# Designing a nanobody against a charged and hydrophobic aldolase surface

How can a binder cover hydrophobic side chains without leaving the charges beside them stripped of water and unpaired? This site on 2,4-dihydroxyhept-2-ene-1,7-dioic acid aldolase from Alphaproteobacteria poses that problem to a nanobody. All structures and binding effects here are computed, and none is measured by experiment.

Target sequence: METRLKSSATIPTTEAQRYMVQLCKHFGHKVPATFEGQEGRITFEMGEAAMRASPETLMIISQAADPEGLGRLEQVMASHLKRFAFREPDLAVDWRRGA

Starting nanobody: QVQLVETGGGLVQAGGSLRLSCVASGGTISTYSMGWFRQAPGKERDFVAGISRNGGNTYYQDSVKGRFTISRDNAKNTVYLQMNSLKPEDTAVYYCKATRFFPDDYLSIYIVWGRGTLVTVSS

Backbone model:
């Protein structure tokens, strides 16, 4: 098992749980993905994304074995979230390494 | 099928240097991202250094920055790890890793690991 590098983003939105469920359902057709209540988890080959939805924010913690895999996971999660959040075209995902 | 073989490990005194090589066969590494990982006894395998397909980006664990240098020679199908100013805590089995991403199947990756080479740094 490899040591995991971490990156986190906190996204302001009142639609956090809906987006979290949508992400888990979308990826769940191809990779292990689960959600329960306000928490979600998606396990990719390159790493893992964990999510927590609150009424005002979606928090995403991405983990991977190396910086390139972590960057790929950040890109995959952010691009899909932005696609699902088409009614919020100004939604930004700002990752902080070292979470 | 790409196969990876690491060489260059051995016993070295603290402060010394070693150069590890990872030679690939059965395919070219030109489309692969390459990396070095290490595993000390009883510990998880840790990322050490990585290099992009074209060599434009390199990445290092904080504890090795300034001491270790990753490089690649795609023409020789080889990746190197130059390890300088070695410390006893660098003692580990070092593994080479190749990773290929597929543009049309963004969830799929292909990972190849080498068999490892032992580096022992004595005090």

Numbering runs sequentially along each chain rather than by an antibody scheme. Mutations are always in the nanobody, and target residues are marked as such. Each design is built on and compared with the parent sequence, the best one so far.

## The CDR3 and CDR1 contacts

In CDR3, F101 lies against target E68 and R72, while Y106 touches target F27, V76 and H80 and hydrogen-bonds to that histidine. What does F101S+Y106P do?

Prediction: The pair is predicted to diminish binding sharply, and no reliable pose emerges. Losing both rings probably removes much contact surface, and proline constrains the loop, but the effects cannot be separated.

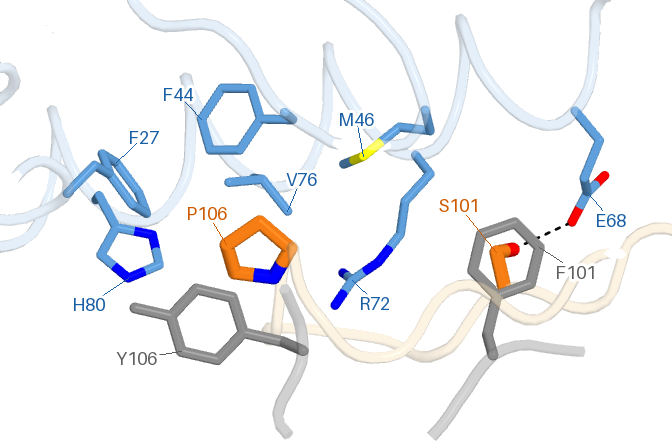
F101S+Y106P near target F27, E68, R72, V76 and H80, with old side chains gray, new ones orange and target residues blue. The close-ups each come from a single predicted structure, whose polar contacts are dashed; a bond that most other predictions lack is treated as absent in the text.

L107 rests on target F27, K30 and F44. I109 touches target E45 and M46, with a backbone hydrogen bond to the glutamate. How does L107Y+I109L fare?

Prediction: This is a large predicted loss, with the binder's placement uncertain. Tyrosine may be too bulky, or leucine's different branching may disturb the backbone contact.

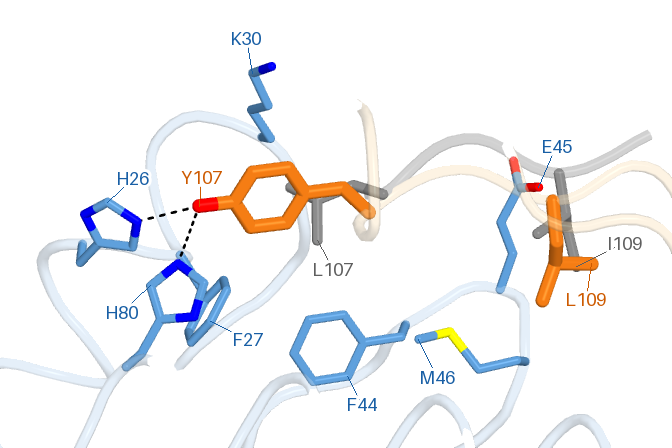
L107Y+I109L beside target F27, K30, F44, E45 and M46.

S33 in CDR1 hydrogen-bonds to target E68. What follows from S33P?

Prediction: Predicted binding is greatly reduced, and no dependable complex is modelled. Proline cannot donate a hydrogen bond and may also distort CDR1.

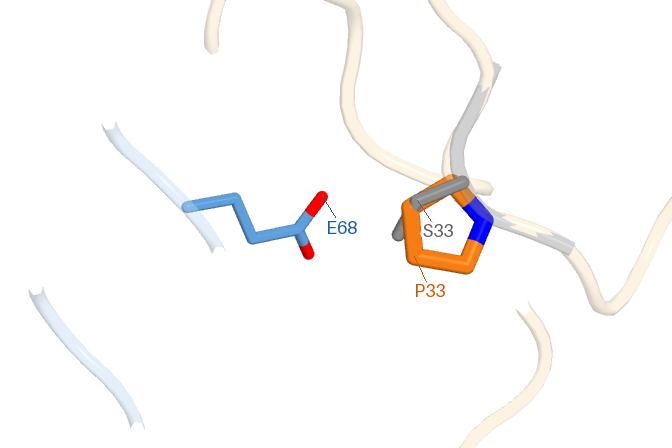
S33P near target E68, with the variant laid onto the parent's pose.

Y106 contacts target F27, V76 and H80. What happens with Y106T alone?

Prediction: The mutation is predicted to be damaging, and the pose is unresolved. Threonine keeps a hydroxyl but probably lacks the ring's reach.

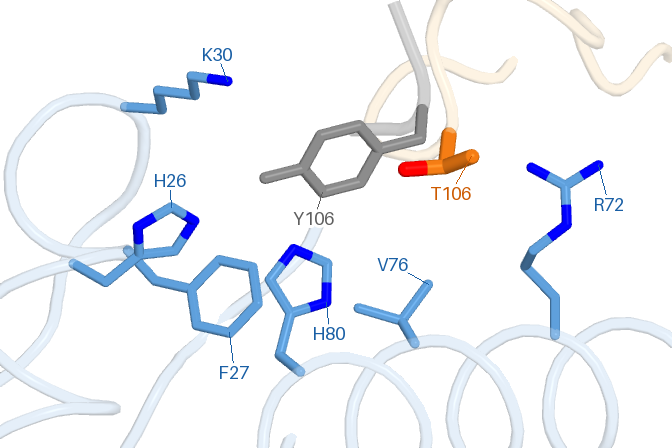
Y106T near target F27, V76 and H80.

S108 in CDR3 only grazes target E45. How does S108K compare?

Prediction: It is predicted to boost binding and joins the parent sequence. Lysine also just brushes target E45, so direct contacts do not explain the gain. Longer-range attraction to the carboxylate is one possibility.

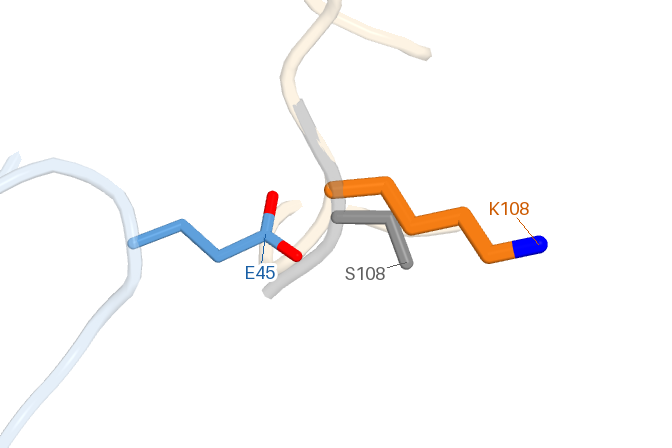
S108K beside target E45.

F101 sits on target E68 and R72, and I109 meets target E45 and M46. What is the effect of F101Y+I109V?

Prediction: The result is a large predicted gain, and both mutations are carried forward. Y101 keeps the same partners, V109 keeps the backbone bond to target E45 but leaves target M46, and the binder's Y59 now reaches target E68. A more polar ring may suit the charged surroundings, and valine may fit more easily, but neither can be credited alone.

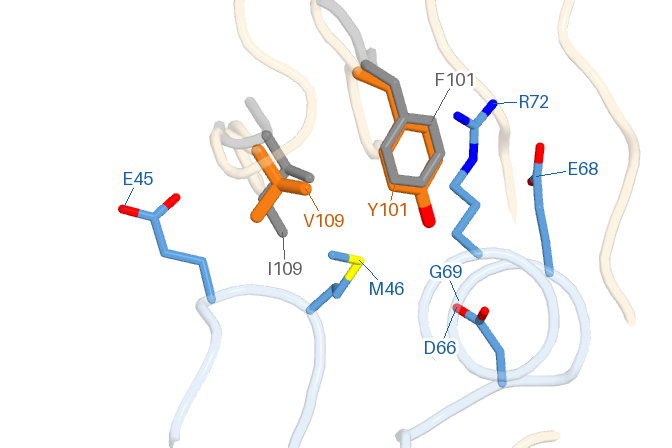
F101Y+I109V with target E45, M46, E68 and R72.

Y101 now covers target E68 and R72, with K108 at the edge of target E45. What does reverting both, Y101F+K108S, do?

Prediction: Predicted binding is strongly reduced. F101 keeps those partners and adds target G69, S108 still grazes target E45, and the binder's L107 loses target F27. Valine at 109 thus seems insufficient to sustain the gains without the tyrosine, the lysine or both.

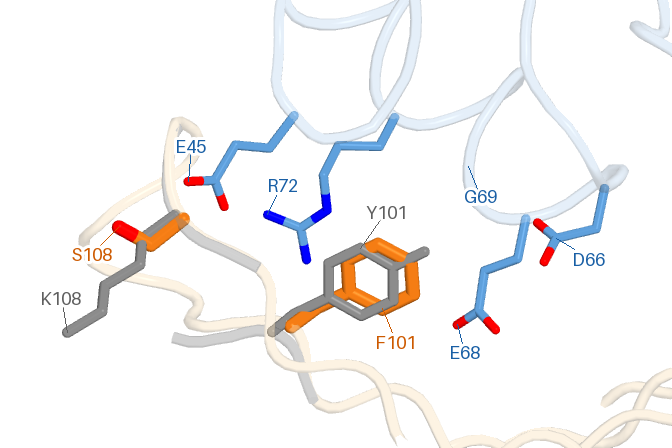
Y101F+K108S near target E45, E68, G69 and R72.

## CDR2 and the neighboring loops

Y59 in CDR2 lies over target P67 and E68. How does Y59I fare?

Prediction: It is predicted to be highly damaging, leaving no trustworthy pose. Aromatic faces stack well on proline, and branched isoleucine probably cannot supply that flat surface.

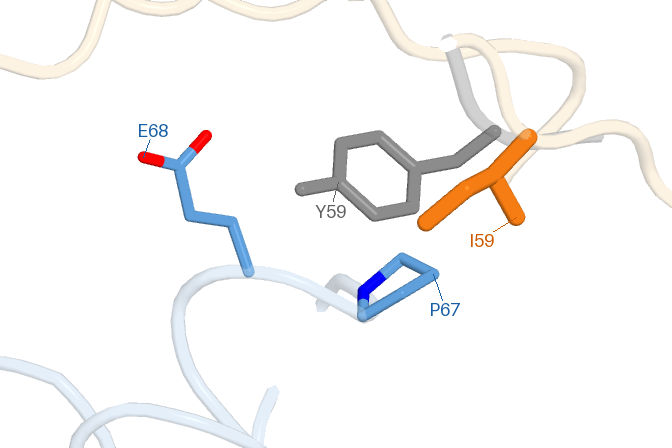
Y59I beside target P67 and E68.

In the current parent sequence, Y106 still touches target F27, V76 and H80. What does Y106T do in this background?

Prediction: A large predicted loss follows. T106 makes only glancing contact with target M46 and V76, the hydrogen bond to target H80 is gone, and V109 loses its backbone bond to target E45. The tyrosine appears to help seat the neighboring stretch of CDR3.

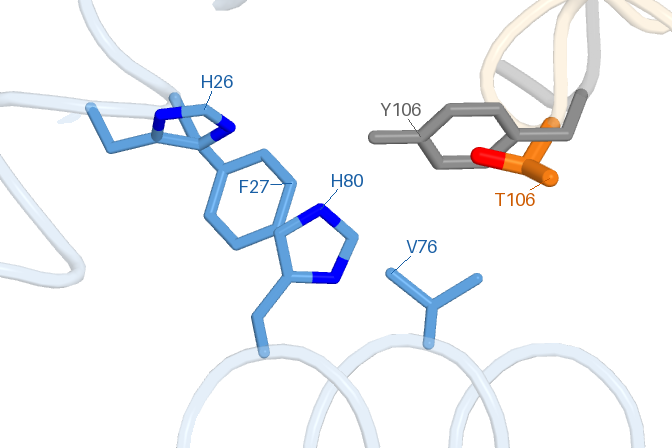
Y106T with target H26, F27, V76 and H80.

Y101 leans on target E68 and R72. What comes of Y101G?

Prediction: Glycine is predicted to diminish binding greatly, and the complex cannot be placed with confidence. Removing the side chain likely leaves a gap and loosens the loop.

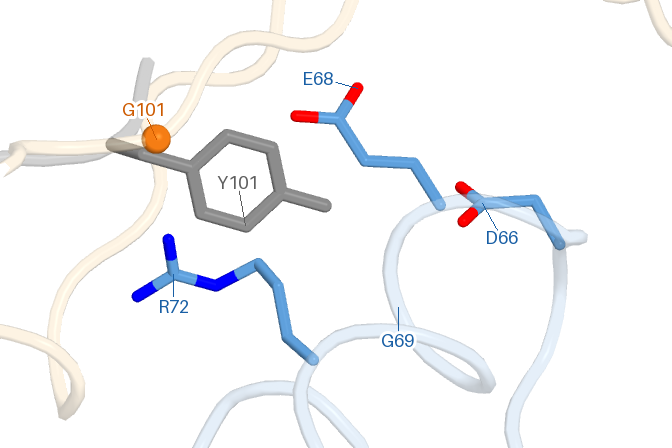
Y101G near target D66, E68, G69 and R72.

S33 offers its hydroxyl to target E68. How does S33N compare?

Prediction: Predicted binding is much reduced. N33 keeps the hydrogen bond and touches target D66, the binder's R53 forms a salt bridge with target E68, and Y59 gains target L5 and D66. In the framework, however, F37 loses target A65, while R45 loses target E2 and its backbone bond to target T3. The larger side chain may shift the binder, suggesting that serine's size matters as well as its hydrogen bond.

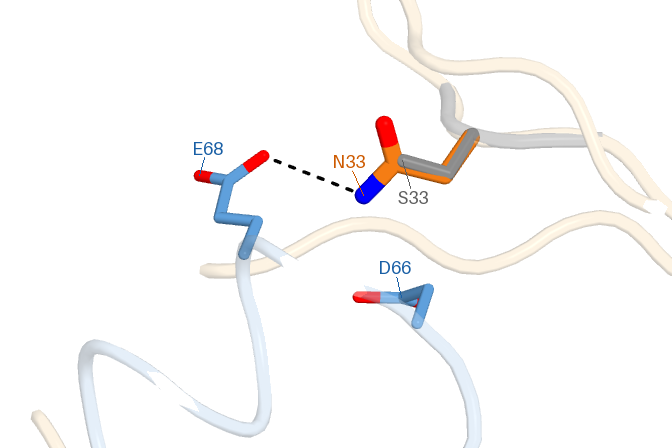
S33N near target D66 and E68, with the old binder laid onto the new pose.

The ring of Y101 spans target E68 and R72. What about Y101L?

Prediction: This is a large predicted loss, without a credible pose. Hydrophobic bulk alone seems inadequate, perhaps because leucine has no aromatic face to offer the arginine.

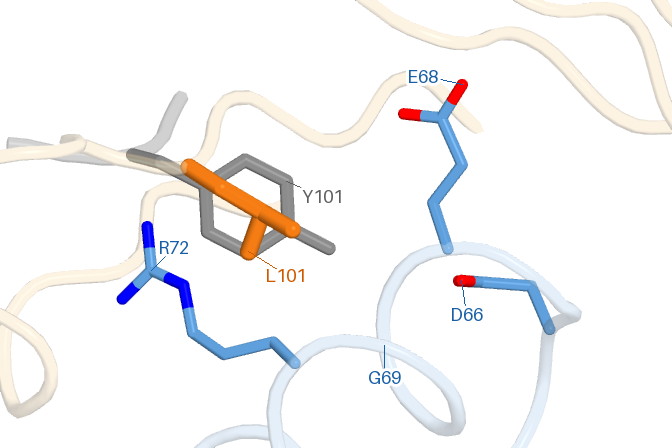
Y101L near target D66, E68, G69 and R72.

V109 touches target E45 and hydrogen-bonds to it through the backbone. What does V109A do?

Prediction: Alanine is predicted to be very damaging, and the binding mode is uncertain. Isoleucine and valine are both beta-branched, which may hold the backbone in the shape this bond needs.

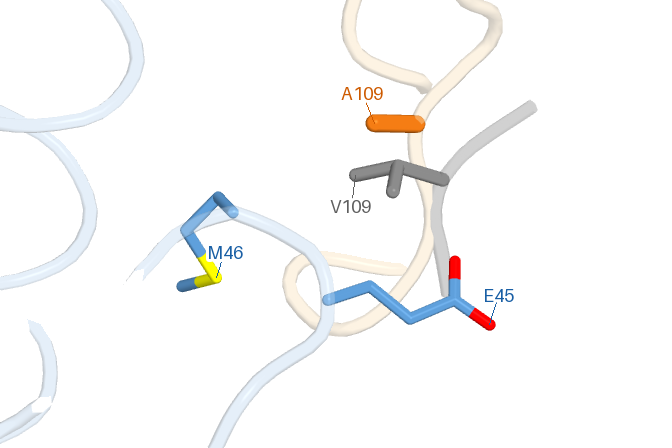
V109A beside target E45 and M46.

Y59 rests against target P67 and E68. What is the effect of Y59W?

Prediction: Predicted binding is improved, and W59 enters the parent sequence. Its partners are unchanged, but the broader indole may cover them more fully, which also fits the loss with isoleucine.

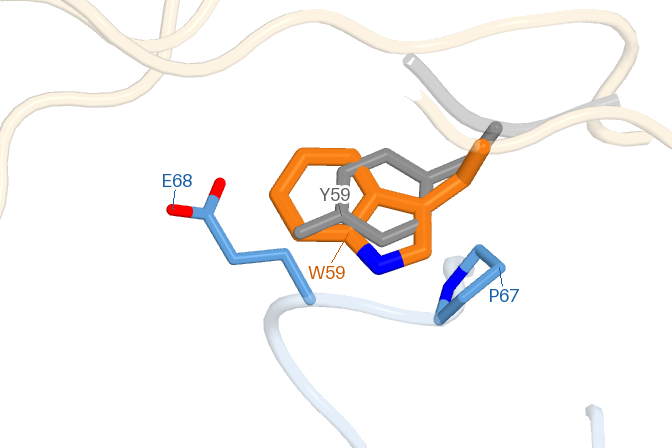
Y59W beside target P67 and E68.

## The charged patch and the framework

Y101 contacts both acidic E68 and basic R72 on the target. How does Y101K fare?

Prediction: Lysine is predicted to diminish binding severely. It loses target E68 and puts its positive charge close to target R72, although the binder's Y106 gains a backbone hydrogen bond to that arginine. Repulsion probably adds to the cost of losing the ring.

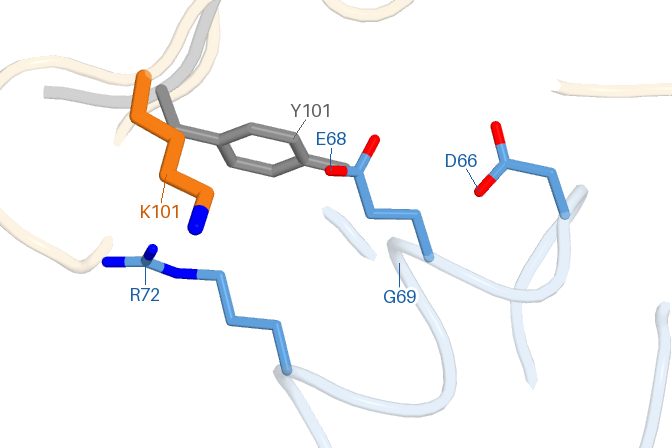
Y101K near target D66, E68, G69 and R72.

K97, at the base of CDR3, forms a salt bridge with target D66. What follows from K97Y?

Prediction: The outcome is a large predicted loss. Y97 touches target D66 and the binder's T99 hydrogen-bonds to it, but the charge pair is gone. Framework contacts also rearrange: F47 gains target L5, F37 loses target E2, E44 loses its hydrogen bond to target T3, and R45 trades a backbone bond to target M1 for one to target T3. Neutral partners seem to compensate the aspartate poorly.

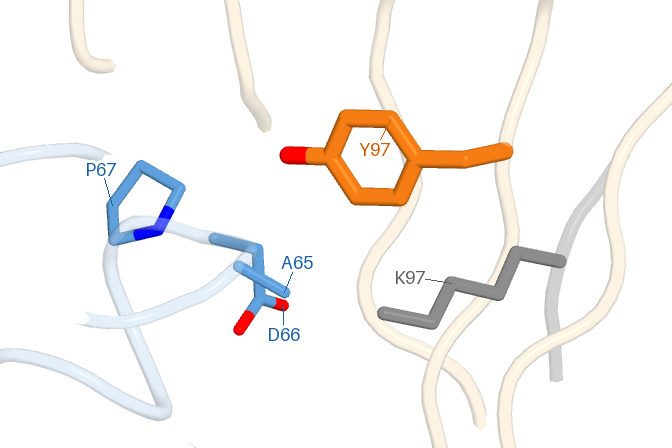
K97Y near target A65, D66 and P67.

## What the target wants

The best design carries Y59W+F101Y+S108K+I109V. It has a confidently modelled interface and a large predicted gain over the start.

Final nanobody: QVQLVETGGGLVQAGGSLRLSCVASGGTISTYSMGWFRQAPGKERDFVAGISRNGGNTWYQDSVKGRFTISRDNAKNTVYLQMNSLKPEDTAVYYCKATRYFPDDYLKVYIVWGRGTLVTVSS

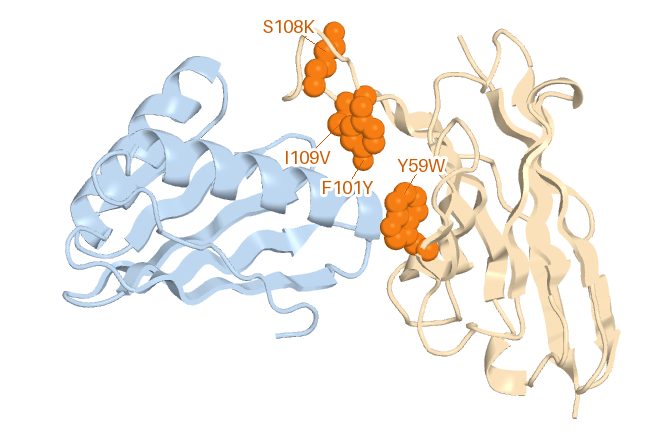
The final complex, with the target pale blue, the binder pale orange and side chains that differ from the start as orange spheres.

The predictions favor aromatic side chains at three binder positions: tryptophan at 59 over target P67 and E68, tyrosine at 101 against target E68 and R72, and tyrosine at 106 against target V76 and H80. They also favor small S33 bonding to target E68, positive K97 pairing with target D66, and lysine at 108 near target E45. Beta-branched V109 keeps a backbone bond to that glutamate, though its advantage over isoleucine is not isolated.

L107 covers target F27, K30 and F44, but is varied only as part of a pair. The framework's F37, E44, R45, D46, F47 and W113 meet the target's N-terminus and its A65–P67 stretch, and are not varied.

The predictions argue against non-aromatic residues at 59, 101 or 106, a positive charge next to target R72, proline or asparagine at 33, alanine at 109, and giving up the salt bridge at 97.